A leucine on a short strand of the phage portal protein, just before the chain turns into a helix, marks this binding site. The strand offers backbone hydrogen bonds, while nearby helices present a mix of hydrophobic and acidic side chains. The binder was an 81-residue miniprotein. All structures and binding effects described here were computed, and none has been tested experimentally.

Target sequence: MSNLSAFMQPNVEQVKNHKYVASHRIKGEDGKPVEWEICCISADEYARIRGACIRQVPVAGKKGQYTQQLDTYTFQARVAARCTVFPDFNNAELQNSWGVAKPEELIGKLLIGGEFDDYVTEVFQHNGFKTEDELVNDAKN

Starting binder: GRYSFLTEEQKRRLIRIIEREISRVKRILRERGYFSDEFLDRLERNPGLQNKYVPLEAAESYFYLKRLARMLQRVRREVRQ

A model of the two together, with the target as the first chain:
């Protein structure tokens, strides 16, 4: 018997998707705000998205010199869109309705600024990044 | 409110905890030379500001600071006078 059985994919507990109301302006047929569904992504997929958002930025006043920086909005929008199981931001009809061609453009048009910031926070918290929950628990205890 | 499940004393304790965490993160970012004191103070006051680019090594701490500052503003609004 391998001591590695706990690490085999079927034996590792999967993080359940998280339901969240990203906007109270978006209501279903029953008149209630629609719940969005958030998933987790793996560390290597997170790294791939992050890597794709690295930009070479010229150093002011120093010709031919560049620094690597993160395109912050694009990064957050891409992670948030990728972690959204519902609504399906890859749906072409939905994208066309908003005049966009990319899921990260869609989420940025659909949500207003405060809604977007809150949604990004929720996505990162569900993906296990350091968040408010630990601080809230400390305040209770 | 977002924090209505907390008592008033728990909300006040949360404020102190967040303030400590903000100070810790600001100190790290300042000491590593990524941002000026003025920039960090401005970001704390207005965490909704979008900075198009940030240094690659500071990005996660930058996002965390913004989330902490936004959280602090929300808790403060829910605390009675």
């Amino acid at each position: 018997m391998s001591n590695l059985s706990a690490f085999m994919q079927p034996n590792v507990e999967q993080v359940k998707n998280h339901k969240y109301v990203a906007s109270h302006r978006i209501k279903g047929e029953d008149g209630k705000p629609v719940e969005w569904e958030i998933c987790c992504i793996s560390a290597d997929e997170y790294a791939r998205i992050r890597g794709a958002c690295i930009r070479q930025v010229p150093v002011a006043g120093k010709k031919g010199q560049y620094t690597q920086q993160l395109d912050t909005y694009t990064f957050q929008a891409r992670v948030a869109a990728r972690c959204t199981v519902f609504p399906d931001f890859n749906n072409a009809e939905l994208q066309n309705s908003w005049g966009v061609a990319k899921p990260e453009e869609l989420i940025g048009k659909l949500l207003i600024g405060g809604e977007f910031d809150d949604y990004v926070t929720e996505v990162f918290q569900h993906n296990g990044f350091k968040t408010e929950d630990e601080l809230v628990n400390d305040a209770k205890n | 409110g977002r924090y209505s499940f907390l008592t008033e004393e728990q909300k006040r304790r949360l404020i102190r905890i967040i303030e400590r965490e903000i100070s810790r993160v600001k100190r790290i970012l300042r000491e590593r030379g990524y941002f000026s004191d003025e920039f960090l103070d401005r970001l704390e006051r207005n965490p909704g500001l979008q900075n198009k680019y940030v240094p690659l090594e500071a990005a996660e701490s930058y996002f965390y600071l913004k989330r902490l500052a936004r959280m602090l503003q929300r808790v403060r609004r829910e605390v009675r006078q």

In the starting model, the binder's short strand paired with that leucine, target Leu70. The binder's third helix ran past Leu70 and Thr72 toward the target's acidic Asp117 and Asp118, while its N-terminal loop and first helix covered target residues Leu135 to Lys140. Each variant was built on the best design so far, called the template, and compared with it.

## Phe5→Pro/Ile17→Leu

Phe5, in the binder's N-terminal loop, rested on target Val136 and Lys140, and Ile17, in the first helix, met target Leu135, Asp138 and Ala139. The pair seemed inconsequential for predicted binding. Pro5 made no lasting contact and Leu17 let go of Leu135, but binder Leu6 reached Val136, perhaps compensating for the missing ring.

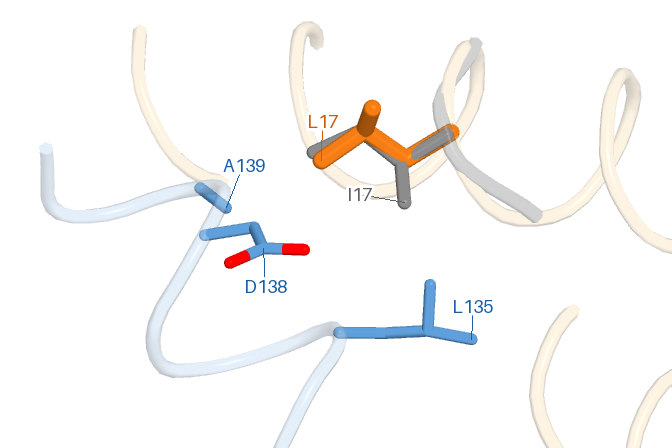
Ile17→Leu beside target Leu135, Asp138 and Ala139, with the old side chain gray, the new one orange and target residues blue. Here and below, any dashes link polar atoms that lie close in one sampled model; the text follows the consensus of the predictions, so the two can differ.

## Lys52→Ser/Tyr53→Glu

The backbone of binder Lys52 hydrogen-bonded to target Thr72, while Tyr53, on the binder's strand, lay against target Arg55, Val57, Gln69 and Asp71. Checked in silico, the change looked like a wash. Ser52 bonded to Arg55 instead, and Glu53 only grazed Gln69. A new backbone bond between binder Leu56 and target Gln68 may have offset the losses.

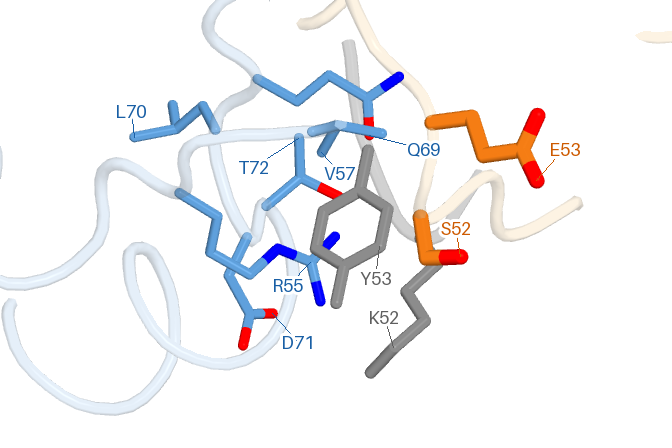
Lys52→Ser/Tyr53→Glu with target Arg55, Val57, Gln69, Leu70, Asp71 and Thr72.

## Asn51→His

Asn51, in the loop before the binder's strand, hydrogen-bonded through its backbone to target Thr72. With histidine there, affinity was predicted to stay put. His51 kept the bond, which needs no particular side chain.

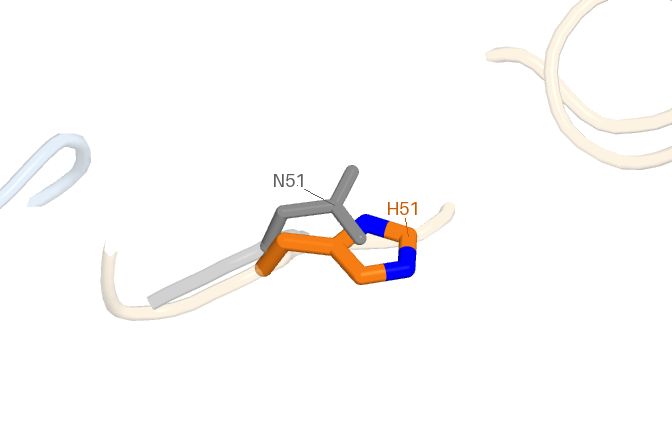
Asn51→His, with no target residue near enough to draw.

## Leu14→Ala/Lys52→Glu

Leu14, in the binder's first helix, nestled against target Leu135, Val136 and Ala139, and Lys52 held target Thr72 by its backbone. These mutations appeared to make little difference to modeled binding. Ala14 only brushed Ala139, but binder Leu6 and Glu21 moved onto Val136 and Leu135, possibly covering for it. Glu52 kept the backbone bonds despite the reversed charge.

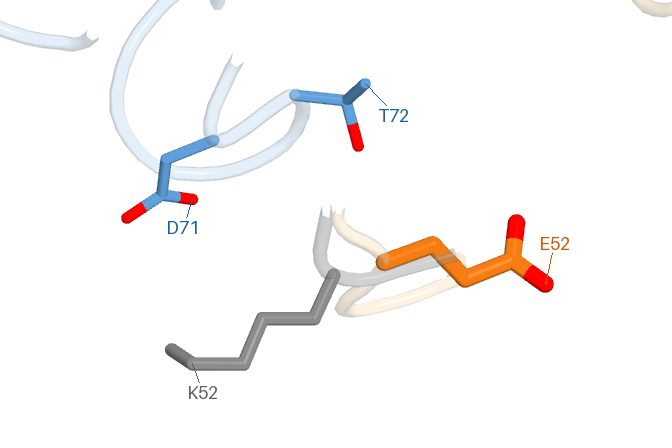
Lys52→Glu beside target Asp71 and Thr72.

## Leu14→Gln/Lys52→Asn

Here binder Leu14, on the target's hydrophobic patch around Val136, and Lys52, bonded to target Thr72, both received polar amides. The computed result was a large downgrade. Gln14 hardly reached Val136, Asn52 kept only part of the bonding to Thr72, and binder Phe5 and Gln10 came off target Lys140. A polar group may disturb this patch more than a small alanine does, though neither mutation was tried alone.

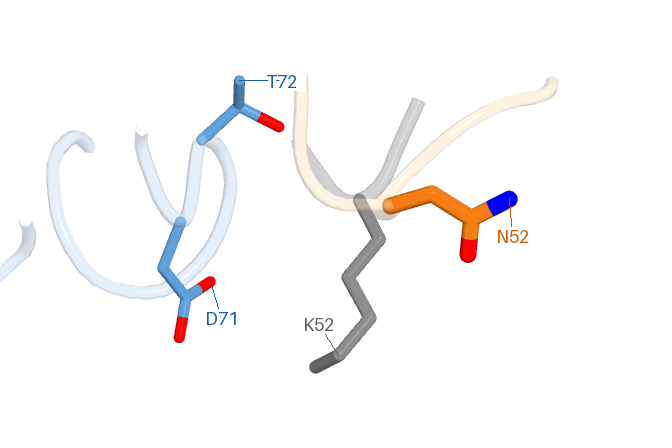
Lys52→Asn beside target Asp71 and Thr72.

## Phe63→His

Phe63, in the binder's third helix, sat among target Leu70, Thr72, Phe75 and Gln76. With histidine in its place, predicted affinity fell. His63 gained a hydrogen bond to Gln76 but lost Leu70 and Phe75, suggesting that a smaller, polar ring could not replace phenylalanine's hydrophobic contact.

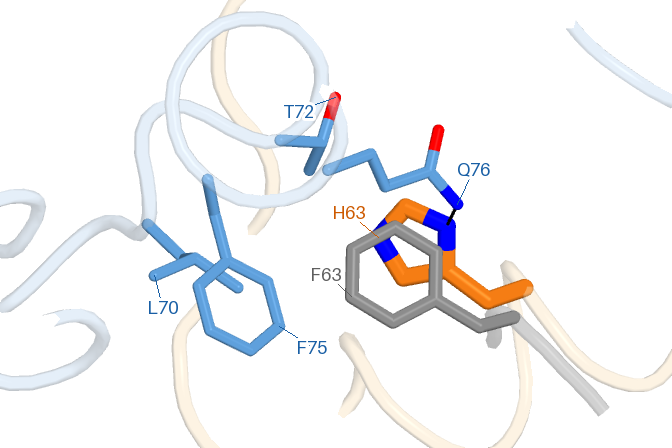
Phe63→His among target Leu70, Thr72, Phe75 and Gln76.

## Ala59→Gln

Ala59, one helical turn earlier in the binder, pressed its methyl group against target Leu70. Glutamine proved strongly unfavorable to predicted binding, and the variant could not be placed reliably on the target. The likely reason is that a long, polar side chain had no room where the helix passed so close to the target's strand.

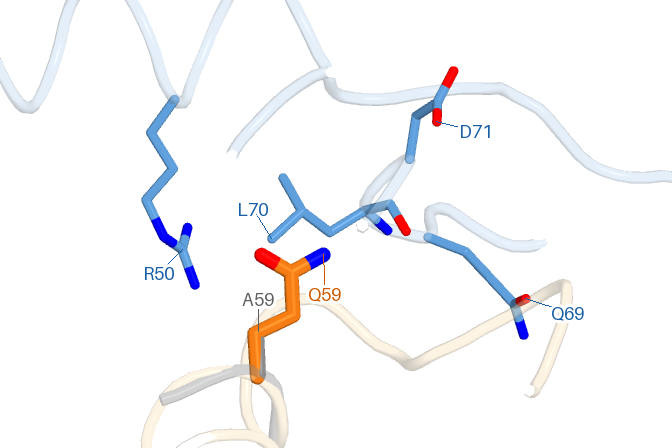
Ala59→Gln laid onto the earlier design's pose, with target Arg50, Gln69, Leu70 and Asp71.

## Asn51→Gln

This mutation added a methylene to binder Asn51, whose backbone bonded to target Thr72. In the model it was an upgrade, and it became the template. Gln51 kept that bond, while binder Lys52 gained a salt bridge to target Asp71 and binder Tyr62 settled on Thr72. The benefit may have been indirect, but both contacts had also appeared in poorer variants, so they do not fully explain it.

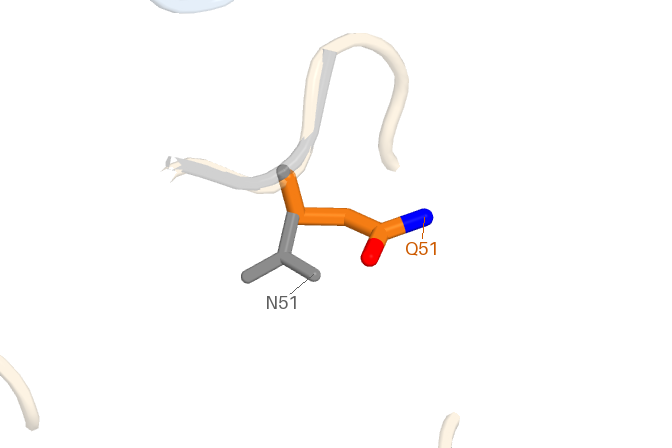
Asn51→Gln, with no target residue in drawing range.

## Ser61→Gly

Ser61, in the binder's third helix, had no persistent contact with the target. With glycine, affinity was expected to hold steady. Gly61 made no contact either, and the helix apparently tolerated its flexibility.

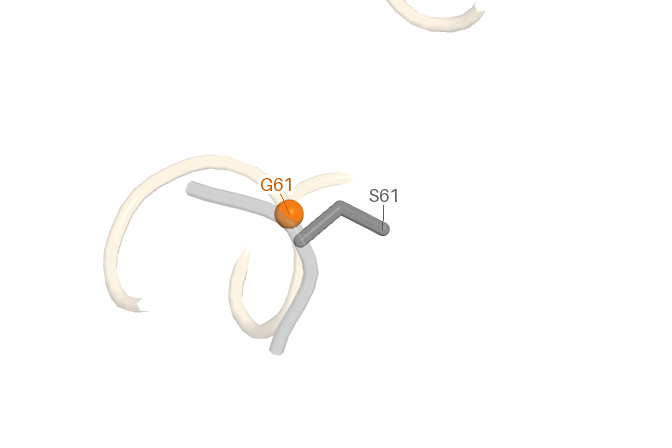
Ser61→Gly, with no target residue close enough to show.

## Arg2→Phe/Phe63→Trp

Arg2, near the binder's N-terminus, formed a salt bridge with target Glu132, and Phe63 lay against target Leu70, Thr72, Phe75 and Gln76. Together, the mutations seemed highly unfavorable to predicted binding. Phe2 found no partner. Trp63 kept the same neighbors, but binder Gln51 and Lys52 each lost a bond to Thr72. The larger ring may have displaced that loop, although the mutations' effects cannot be separated.

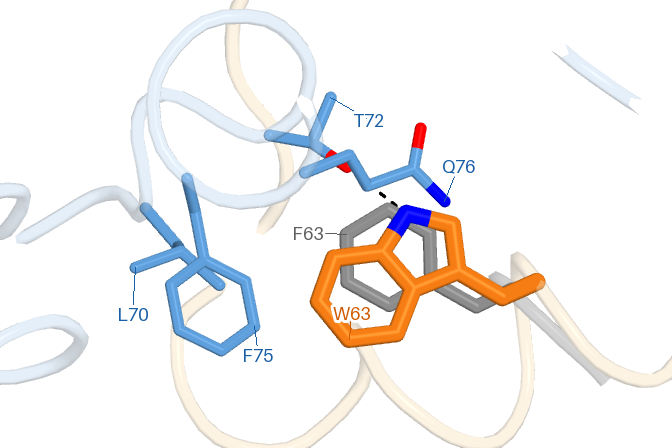
Phe63→Trp among target Leu70, Thr72, Phe75 and Gln76.

## Met71→Tyr

Met71, further along the binder's third helix, touched target Glu132 and Leu135. Tyrosine came out about even in silico. It kept both contacts and reached target Thr121, while binder Ile17 lost Leu135, so the gain and loss may have canceled.

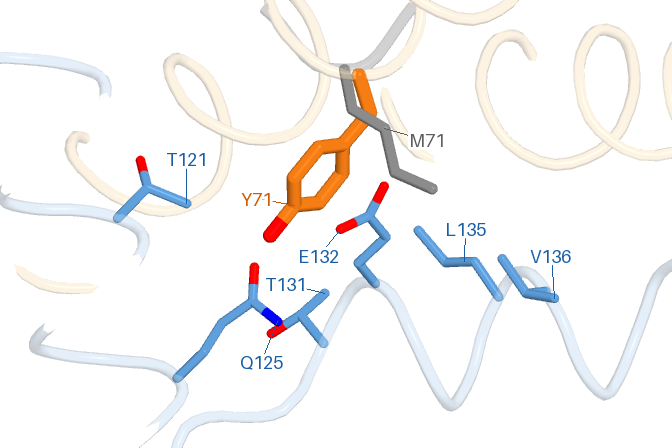
Met71→Tyr with target Thr121, Gln125, Thr131, Glu132, Leu135 and Val136.

## Tyr62→Gly/Leu68→Gln

In the binder's third helix, Tyr62 leaned on target Thr72 and Leu68 skimmed target Leu135. With both replaced, predicted affinity dropped sharply. Gly62 lost its contact, Gln68 only grazed target Thr131 and Leu135, and binder Leu56 left target Leu70. Removing two large side chains with hydrophobic surface may have loosened the binder's own fold as well as the interface.

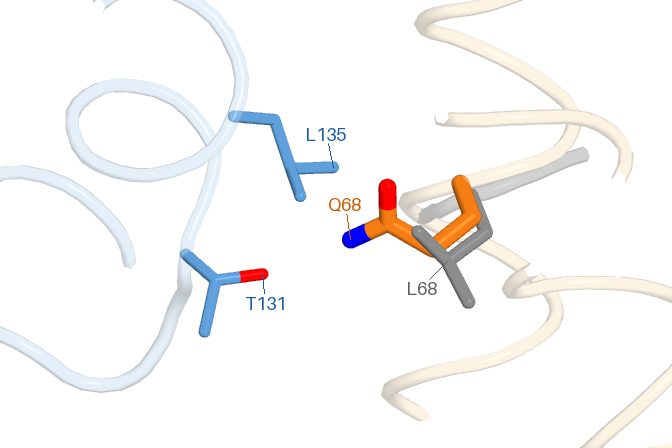
Leu68→Gln near target Thr131 and Leu135.

## Tyr62→Lys

This time binder Tyr62, the ring on target Thr72, was changed alone. Lysine appeared very damaging to modeled binding, leaving no trustworthy placement on the target. As with glycine, losing the ring is a plausible cause, whether it mattered for covering Thr72 or for bracing the binder.

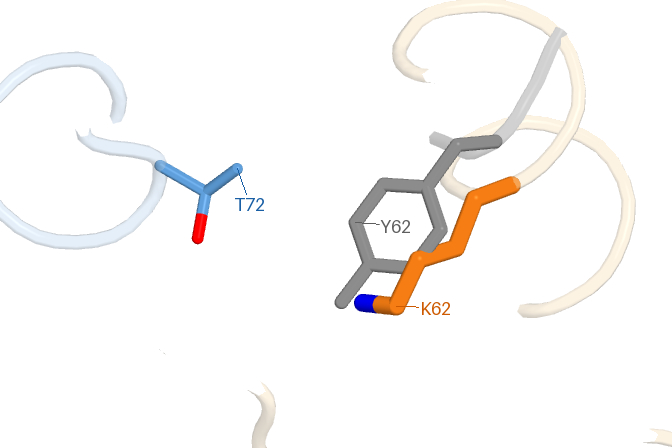
Tyr62→Lys beside target Thr72.

## Ile17→Leu/Arg74→Tyr

Binder Ile17 met target Leu135, Asp138 and Ala139, and Arg74, late in the third helix, formed a salt bridge with target Asp118. The pair was computed to be an upgrade, and both mutations entered the template. Tyr74 hydrogen-bonded to Asp118 and lay against it. Leu17 kept Asp138 and Ala139, while binder Glu21 picked up Leu135. Tyrosine may suit this spot by combining a polar bond with broad contact, but neither mutation was isolated.

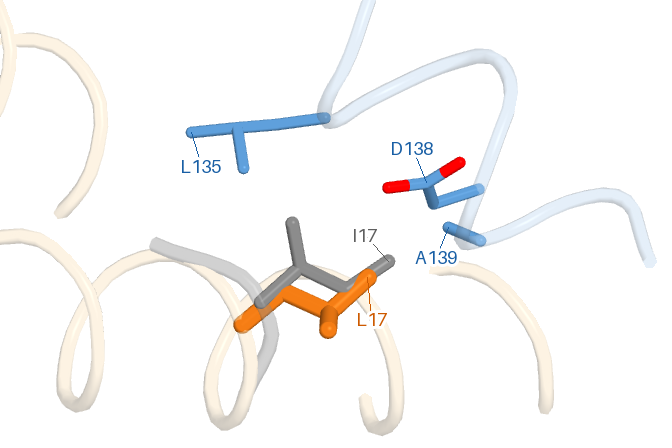
Ile17→Leu beside target Leu135, Asp138 and Ala139.

## Val54→Phe/Leu68→Phe

Val54, on the binder's strand, paired its backbone with target Leu70 and touched Thr72, while Leu68 lay just within reach of target Leu135. With phenylalanine at both, affinity was predicted to fall steeply, and no dependable complex emerged. A ring at 54 could have crowded the strand pairing, though a disruption at 68 is also possible.

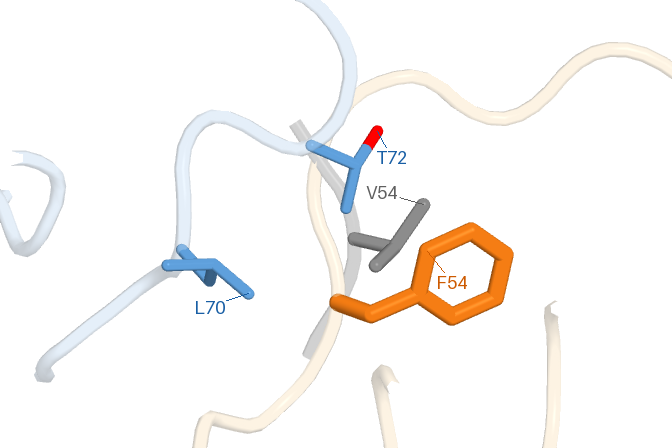
Val54→Phe beside target Leu70 and Thr72.

## Leu6→Ala/Leu17→Arg

Leu6, in the binder's N-terminal loop, touched target Lys140, and Leu17 touched target Asp138 and Ala139. The pair seemed neutral for predicted binding. Ala6 lost its contact, while Arg17 reached target Leu135 and formed a salt bridge with Asp138, perhaps balancing that loss.

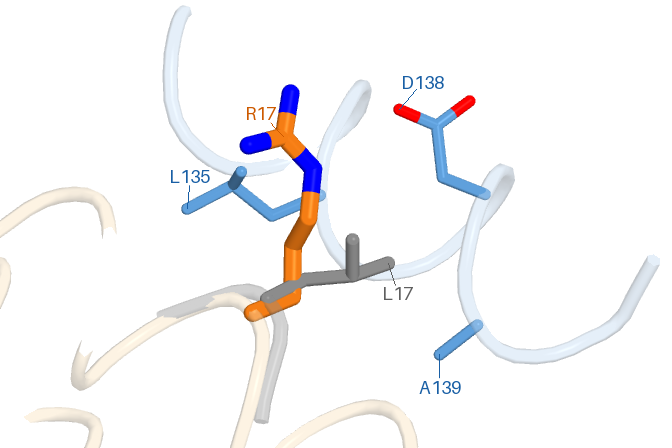
Leu17→Arg beside target Leu135, Asp138 and Ala139.

## Met71→Phe

In this template, binder Met71 touched only target Glu132. Modeling showed no real change with phenylalanine. Phe71 added contact with target Leu135, but as with tyrosine, the site seemed to accept a ring without rewarding it.

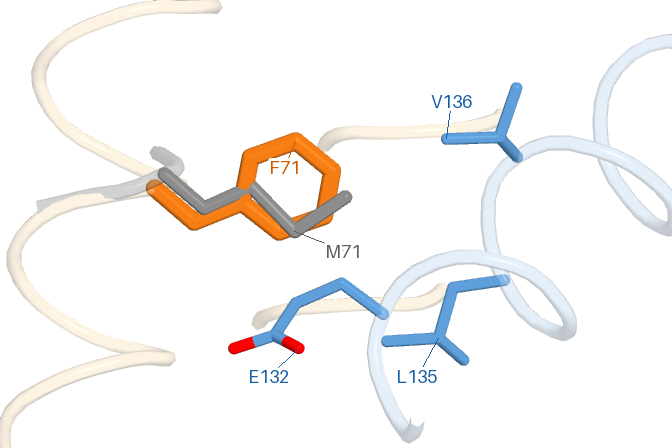
Met71→Phe with target Glu132, Leu135 and Val136.

## Glu57→Met

Glu57, near the start of the binder's third helix, made glancing contact with target Gln68. With methionine, expected affinity decreased. Met57 had no lasting target contact, a change too small to explain the result. A charged residue may simply suit this peripheral position better.

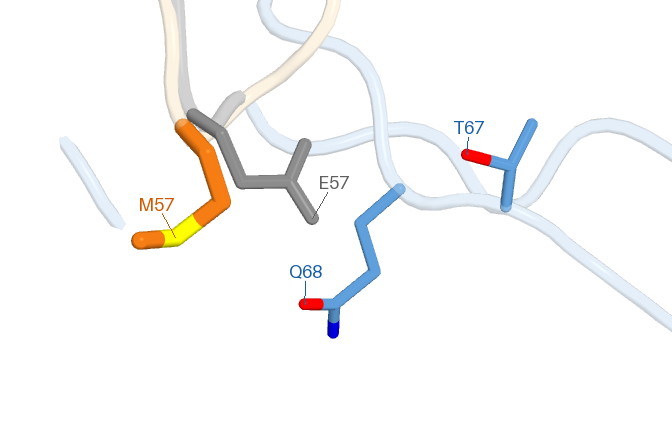
Glu57→Met near target Thr67 and Gln68.

## Arg67→Phe

Arg67, in the middle of the binder's third helix, touched target Thr121, hydrogen-bonded to Thr131 and formed a salt bridge with Glu132. Phenylalanine appeared favorable to predicted binding and was kept. Phe67 lay against the same residues, while binder Arg2 formed salt bridges with target Glu122 and Glu132, and binder Tyr3 hydrogen-bonded to Glu132. The ring probably fitted the threonines' nonpolar surfaces while leaving Glu132 free for the binder's N-terminus.

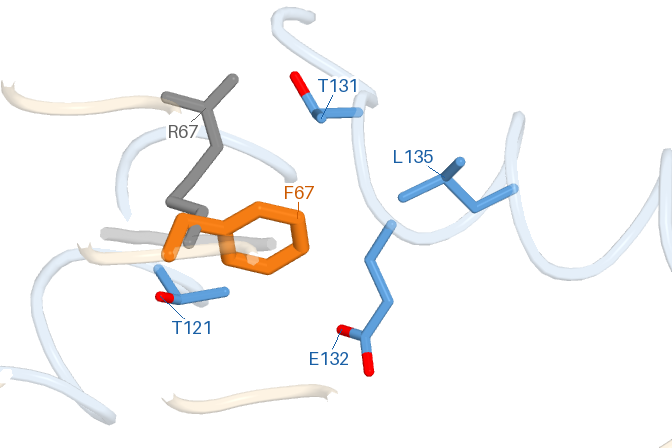
Arg67→Phe with target Thr121, Thr131, Glu132 and Leu135.

## What this target wants

The best design carried Ile17→Leu/Asn51→Gln/Arg67→Phe/Arg74→Tyr. It was predicted to bind far better than the start, with a confidently modeled interface.

Final binder: GRYSFLTEEQKRRLIRLIEREISRVKRILRERGYFSDEFLDRLERNPGLQQKYVPLEAAESYFYLKFLARMLQYVRREVRQ

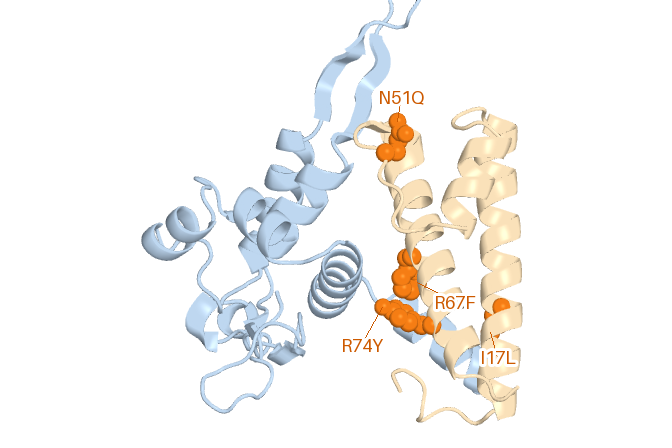
The final complex, with the target pale blue, the binder pale orange and side chains that differ from the start as orange spheres.

The predictions favor a close fit around target Leu70 and Thr72. The binder's backbone at 52, 54 and 56 supplied hydrogen bonds there, supported by a small alanine at 59, tyrosine at 62 and phenylalanine at 63. Glutamine was preferred at 51, and glutamate over methionine at 57, for reasons the contacts left unclear.

Along the target's helices, the models favor phenylalanine at binder position 67, against Thr121 and Thr131. Tyrosine at 74, bonded to target Asp118, was part of an improved pair with leucine at 17. Binder Arg2, Glu60 and Arg70 supplied complementary charges, and Leu14 covered the hydrophobic patch around target Val136. Binder positions 17, 61 and 71 looked more forgiving.

The changes to avoid, according to these predictions, are a long polar side chain at binder position 59, loss of the ring at 62 and a polar ring at 63. Glutamine at 14, asparagine at 52, extra bulk at 54 or 63, phenylalanine at 2 and replacements for Leu68 also call for caution, although each was seen only alongside another mutation.